Scientist: The target is PqqD, the peptide chaperone of pyrroloquinoline quinone biosynthesis, from Actinomycetes. Its site mixes greasy side chains with charges of both signs. How does a helical minibinder cover the former while accommodating the latter?

The target sequence is MDESSRPELTPHVRVTFDRVREQHLLLAPEAVSVLNPTGAAVLELCDGRRSVAEIVEELRGRYEHVPPDEVAQFLARLVGKRYLEVRDA

The starting binder, our first template, is SEREARREDIYWSFNGAYLLWRREVREDPESLTLKAIEDLFRELSGYFNETASFFDELPPEIRAWARRLMRGAEELMREAAELRRRLERRAQ

Here is the predicted structure of the unmutated complex.
């Protein structure tokens, strides 16, 4: 995924925190995935208004190590699953 | 509104709990204990009853989604009841 891309979660997908299990979840109508805290933070910034580069920069204020290539690979996998859309700038 | 936001949170929490329990019951039933099954009943019936309390006030599209989720949860609780009976027999 290009760092200038502006990813957005599709309307049928939600990131939430399950307090019973103390886990971040990515929810679709018939699917659930457990997210680590960095993955959840990345996806919470996927609002179509931020490029991948801007997402990484914002997270570097909160996390010591945010590898841009790993973020891009993570987001590309979710686009392939149709959980994200990419807006052209 | 705050009321609509709370109902949306309940729906997504219910959906998440349902999918996680569904995975355990259908894909890994041998890992379930009697306590886990009791937790399943408490959690899913709590969400079911709460959703039922405002069901008729939901917009038609959301009501259809809630109905499907509630029916799925009922089916899953029946499956879990059968597992509970099996585990109780093994403890004898």
């Amino acid at each position: 995924m290009d760092e200038s891309s502006r990813p957005e979660l599709t309307p049928h997908v939600r990131v939430t925190f399950d307090r019973v299990r103390e886990q971040h979840l990515l929810l679709a109508p018939e699917a659930v995935s457990v997210l680590n805290p960095t993955g959840a933070a990345v996806l919470e910034l996927c609002d179509g208004r931020r490029s991948v580069a801007e997402i990484v920069e914002e997270l570097r204020g909160r996390y010591e190590h945010v590898p841009p290539d790993e973020v891009a690979q993570f987001l590309a996998r979710l686009v392939g699953k149709r959980y994200l859309e990419v807006r052209d700038a | 509104s705050e009321r609509e936001a709370r109902r949306e949170d309940i729906y997504w929490s219910f959906n998440g709990a349902y999918l996680l329990w569904r995975r355990e019951v259908r894909e890994d039933p041998e890992s379930l204990t009697l306590k886990a099954i009791e937790d399943l009943f408490r959690e899913l019936s709590g969400y079911f009853n709460e959703t039922a309390s405002f069901f008729d006030e939901l917009p038609p599209e959301i009501r259809a989604w809630a109905r499907r989720l509630m029916r799925g949860a009922e089916e899953l609780m029946r499956e879990a009841a059968e597992l509970r009976r099996r585990l109780e027999r093994r403890a004898q």

Colleague: All structures and binding effects here are computed, not measured, and may be mistaken. The binder's first helix lays W12, L19 and L20 across the target's strands, with charged residues around them. Any design that improves on the template replaces it.

Scientist: Is the design with L20N and E43L a weaker or stronger partner?

Colleague: Far weaker, the predictions say. Binder L20 rests against target R21, L25 and V32, while E43, on the second helix, pairs with R21 despite the like-charged target D18 nearby. The variant has no reliable placement. Losing either the greasy contact or the charge pair could be responsible.

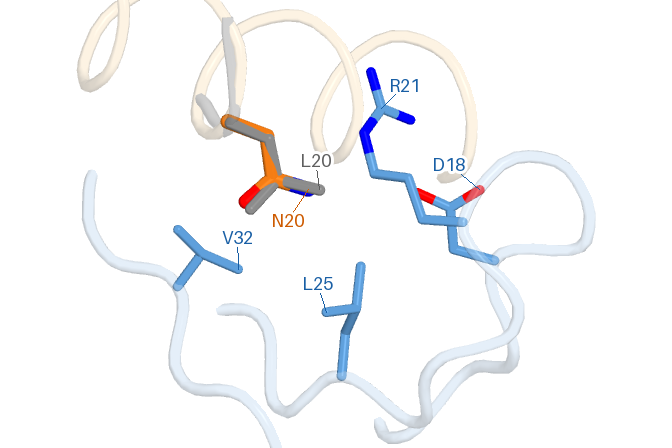
L20N overlaid on the earlier pose near target D18, R21, L25 and V32, with the old side chain gray, the new one orange and target residues blue. In every panel, a dashed line is a polar contact in that particular model; the text goes by what most predictions agree on, which may be fewer bonds.

Scientist: Does L20Y alone outperform the template?

Colleague: No, it is predicted to underperform badly, with no dependable pose. Tyrosine is probably too bulky, or its hydroxyl too polar, for leucine's place against target L25 and V32.

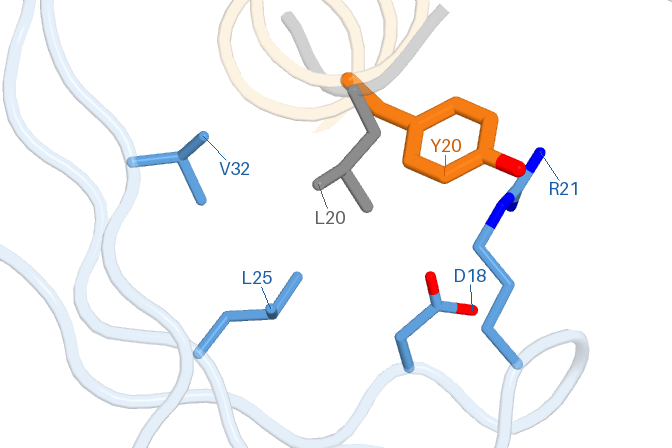
L20Y with target D18, R21, L25 and V32.

Scientist: Do A36D and R68K together help or hurt?

Colleague: They help predicted binding, and this becomes the template. Neither position holds a steady target contact before or after. Elsewhere, binder W12 gains contact with target A28, and binder N15 hydrogen-bonds to the backbone of P29. The effect may be indirect, and neither swap can be credited alone.

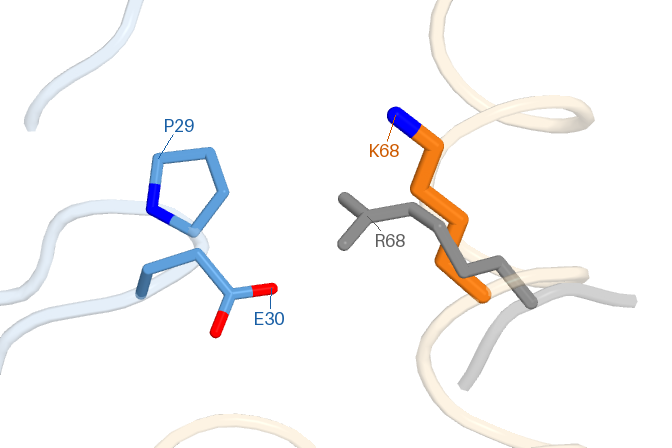
R68K with target P29 and E30.

Scientist: Does E43D hurt binding?

Colleague: Yes, severely in the prediction, and no trustworthy pose remains. Aspartate keeps the charge but is one carbon shorter, so it may fail to reach target R21 as glutamate does.

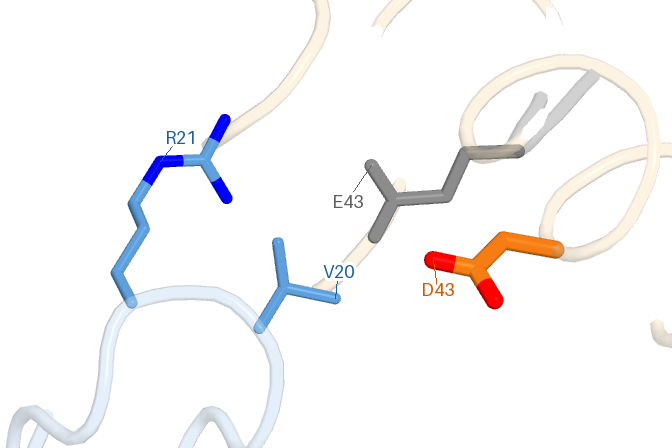
E43D with target V20 and R21.

Scientist: Where does T51V fall: stronger binder, weaker binder or no change?

Colleague: Stronger binder, as modelled, so it joins the template. Neither side chain at this second-helix position steadily touches the target, so contacts don't explain it. Replacing a hydroxyl with a methyl might suit the binder's own packing.

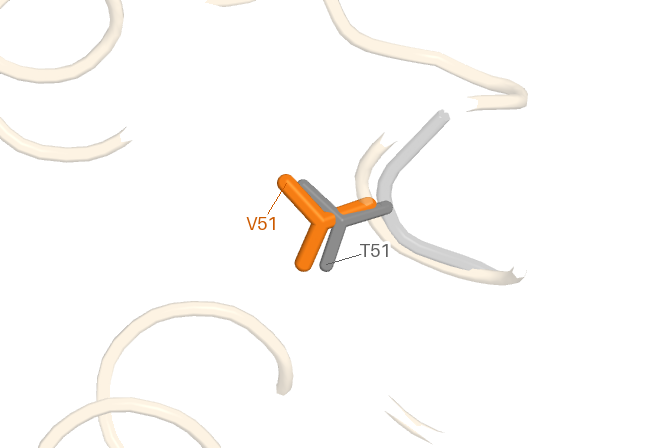
T51V, with no target residue close enough to draw.

Scientist: How would you characterise E8F?

Colleague: Very unfavourable: predicted binding suffers. Binder E8 forms a salt bridge with target R14 in the starting design but only grazes it in this template. With phenylalanine the pose is uncertain. An acid presumably suits that arginine's surroundings better, though so light a contact hardly explains the size of the loss.

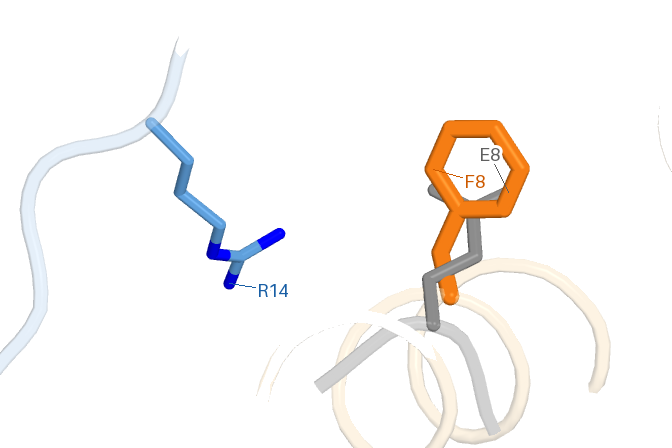
E8F with target R14.

Scientist: Is the Y11F variant a weaker or stronger partner?

Colleague: Much weaker, it appears from the model. Binder Y11 brushes target P29, whereas phenylalanine makes no lasting contact. The binder also loses W12 against A28, the N15 hydrogen bond to P29, and W65 against target H12. The hydroxyl may help hold this whole region in position.

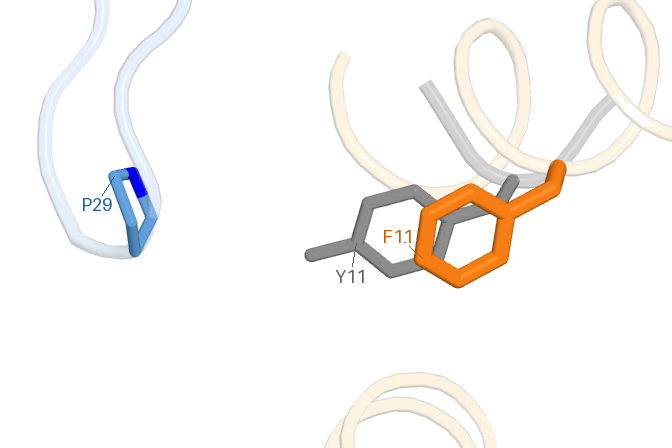
Y11F with target P29.

Scientist: Does G16K outperform the template?

Colleague: No, it is expected to underperform. Glycine lightly touches target L25 and L27, while lysine lies against both and forms a salt bridge with D18. Binder W12 trades target A28 for V13, and binder R22 gains a hydrogen bond to the E30 backbone. But L20 loses target L25, E43 loses R21, and binder R23 comes near that same positive R21. The long side chain seems to win its contacts by displacing better ones.

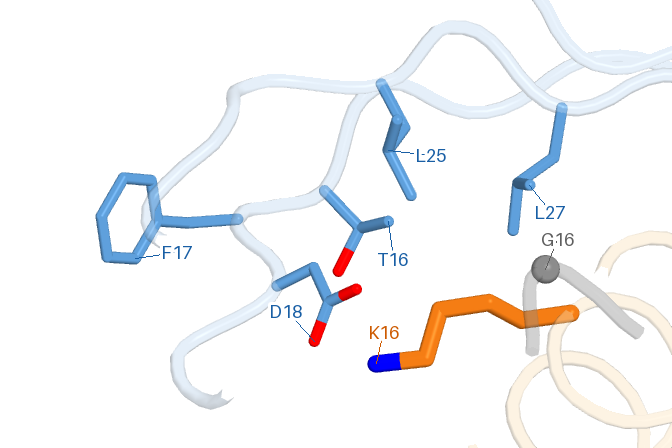
G16K with target T16, F17, D18, L25 and L27.

Scientist: Does R7K help or hurt?

Colleague: Neither, by prediction. This first-helix position keeps its positive charge and has no steady target contact either way. The template keeps arginine.

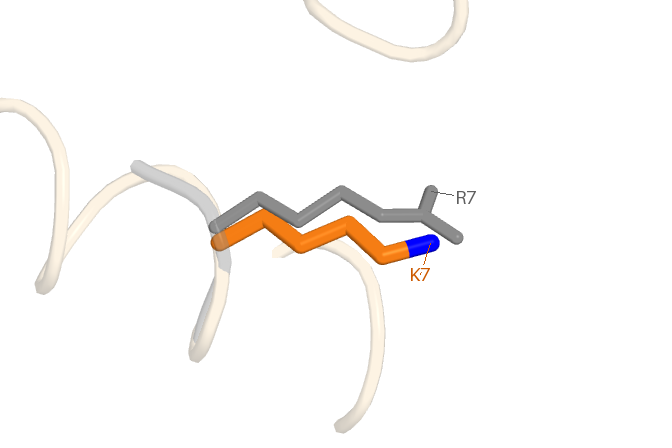
R7K, with no target residue near enough to show.

Scientist: Do A17T and R22M hurt binding?

Colleague: Yes, heavily in the model, leaving no credible pose. Binder A17 just reaches target R21, and R22 forms a salt bridge with target E30. Methionine cannot keep that pairing, and branched threonine may crowd the helix, but their effects cannot be separated here.

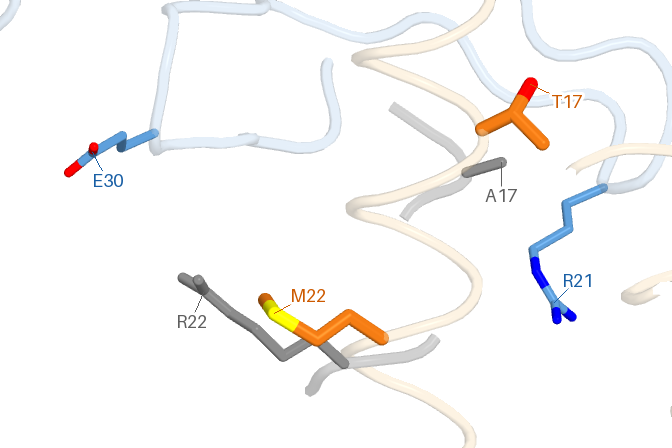
R22M and A17T with target R21 and E30.

Scientist: Which bin takes N15L: stronger, weaker or no change?

Colleague: Stronger, as computed, and it enters the template. Asparagine's hydrogen bond to the target P29 backbone gives way to light leucine contact with A28 and P29. Binder R22 gains a hydrogen bond to the E30 backbone, while W12 loses A28 and W65 loses P29. Leucine favours helices and is cheaper to remove from water, which may outweigh those losses.

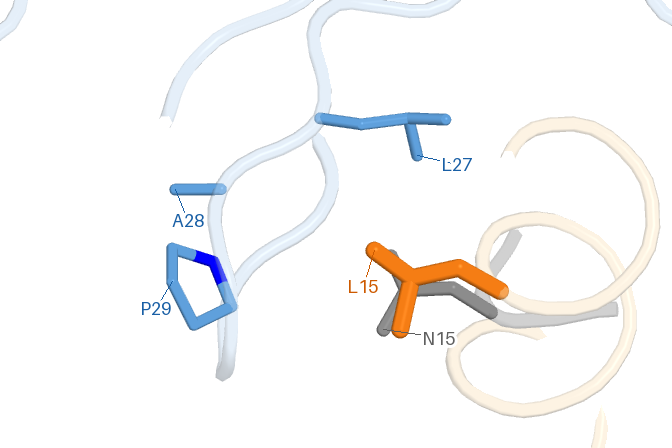
N15L with target L27, A28 and P29.

Scientist: What is the effect of L19M with L20Y?

Colleague: Strongly unfavourable for predicted binding, with no settled pose. Binder L19 normally covers target E30, A31 and V32, beside L20 on R21, L25 and V32. L20Y causes a similar loss alone, so this says little about methionine.

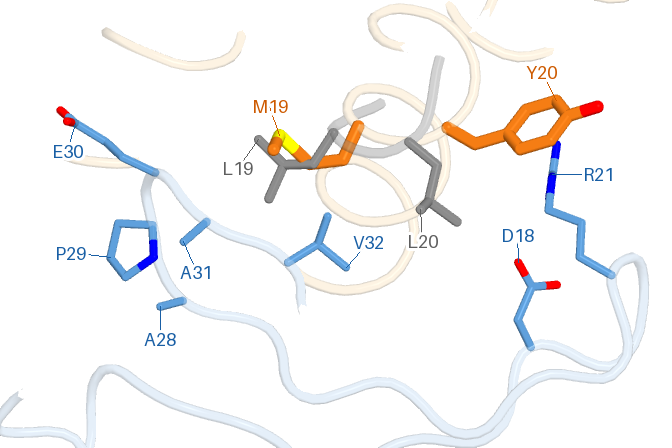
L19M and L20Y with target D18, R21 and A28 through V32.

Scientist: Is the L20K variant a weaker or stronger partner?

Colleague: Far weaker, on the predictions, and it cannot be placed reliably. Lysine would put a positive charge beside target R21 and against greasy L25 and V32. Along with the tyrosine result, that suggests a need for a nonpolar side chain of moderate size.

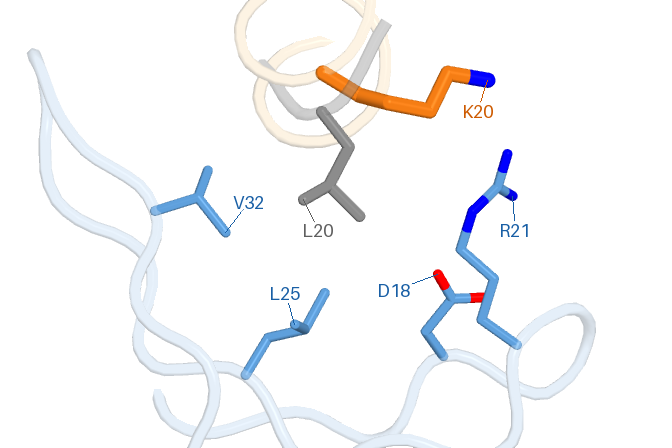
L20K with target D18, R21, L25 and V32.

Scientist: Does N49D outperform the template?

Colleague: No, they are predicted to perform alike, so N49 stays. Neither residue at this second-helix position engages the target. Binder E8 regains its salt bridge with target R14, without evident benefit.

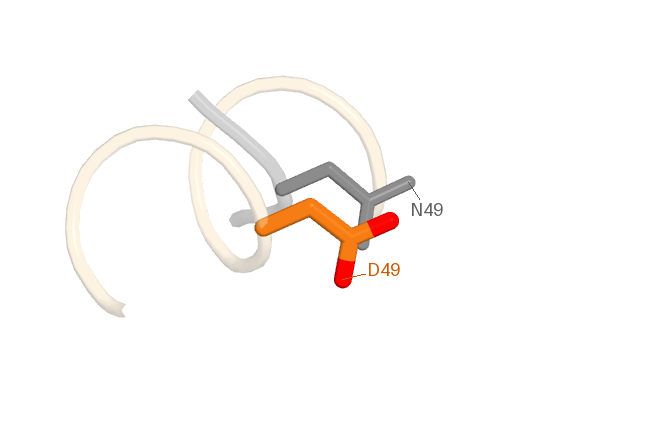
N49D, with no target residue within drawing range.

Scientist: Do A17S and L20K help or hurt?

Colleague: They hurt greatly in the prediction, and the pose is again unresolved. L20's nonpolar contact is given up as before, and serine in place of the alanine near target R21 brings no rescue. Its own effect is unknown.

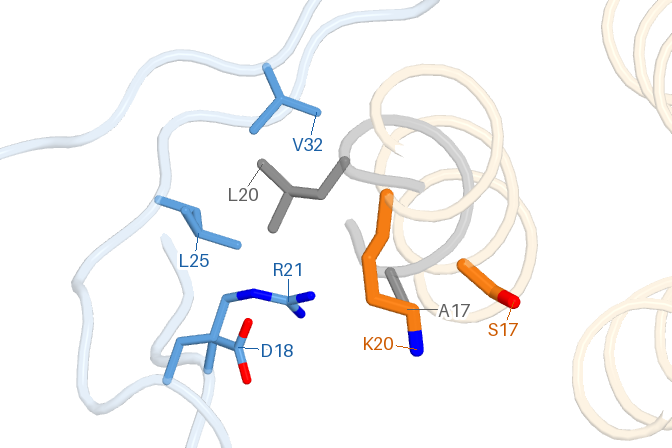
L20K and A17S with target D18, R21, L25 and V32.

Scientist: Does D39I hurt binding?

Colleague: Yes, it is modelled as weaker. Neither residue has a steady target contact, so the interface offers no explanation. Perhaps a greasy side chain sits poorly at this spot on the second helix.

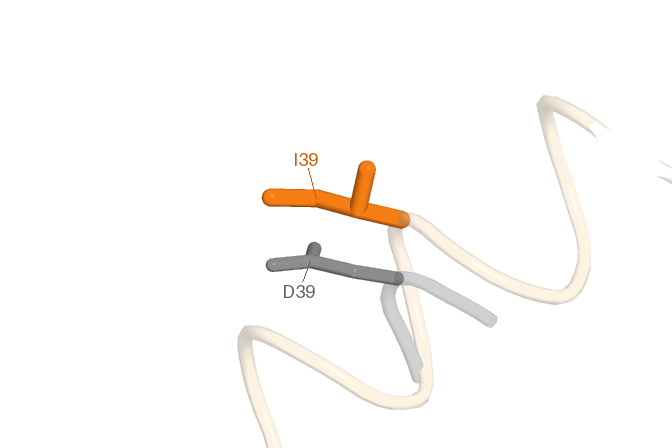
D39I, with no target residue close enough to draw.

Scientist: How do you sort the reversal K68R: stronger, weaker or no change?

Colleague: No predicted change, so lysine stays. In the current template, K68 on the third helix forms a salt bridge with target E30. Arginine drops it, while binder E8 pairs with target R14. Either the K68 bridge matters little or the two changes offset each other.

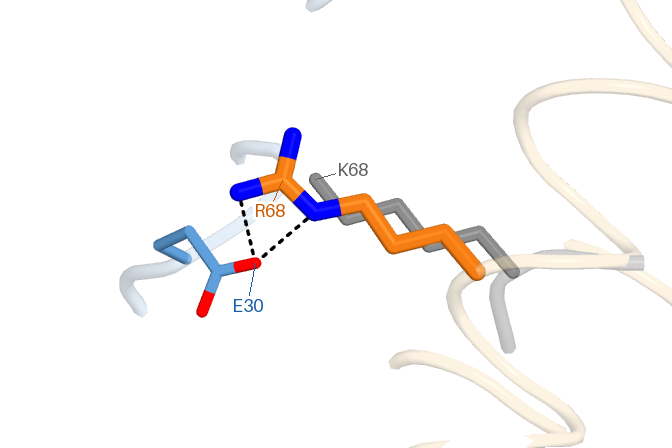
K68R with target E30.

Scientist: How would you characterise S13Q?

Colleague: Neutral: expected binding is essentially unaltered, and the swap is not kept. Serine has no steady target contact, whereas glutamine hydrogen-bonds to the backbone of target F17 and R19. Those bonds may only replace ones made with water.

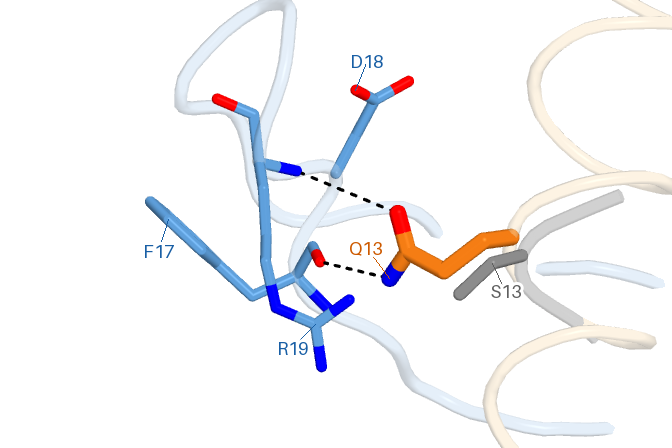
S13Q with target F17, D18 and R19.

Scientist: Which design comes out best overall?

Colleague: The one carrying N15L, A36D, T51V and R68K. It has a confidently modelled interface and is predicted to bind far better than the start.

Its sequence is SEREARREDIYWSFLGAYLLWRREVREDPESLTLKDIEDLFRELSGYFNEVASFFDELPPEIRAWARKLMRGAEELMREAAELRRRLERRAQ

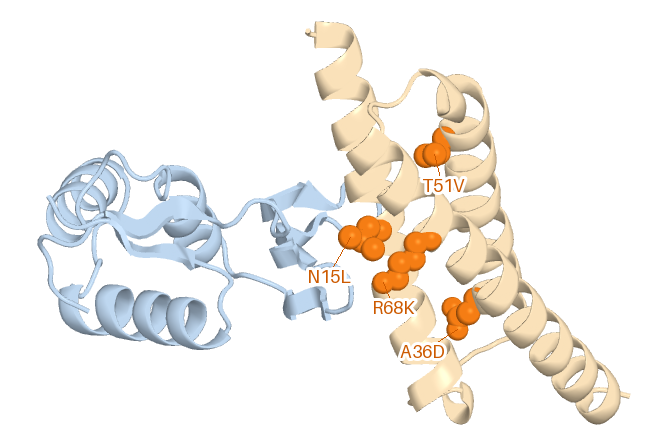
The final complex, with the target pale blue, the binder pale orange and side chains that differ from the start as orange spheres.

Scientist: So what does this target want from a binder?

Colleague: The predictions favour a nonpolar centre on the first helix: W12 against target H12, R14 and L27, L19 over E30, A31 and V32, and L20 against R21, L25 and V32. Position 20 has the clearest evidence, preferring leucine to tyrosine or lysine. Nearby, leucine is favoured over asparagine at 15, tyrosine over phenylalanine at 11, and glycine over lysine at 16.

Around that centre, the favoured design matches charges: binder D9 with target R14, E43 with R21, and R22 and K68 with E30. Binder R22 and R23 also hydrogen-bond to the backbone of target E30 and V32. Away from the contacts, valine is preferred at 51 and aspartate over isoleucine at 39.

The predictions argue against shortening E43, replacing E8 with an aromatic ring, or putting bulk or charge at 20. An added salt bridge or hydrogen bond is no assurance of a gain, especially if it disturbs the contacts already there.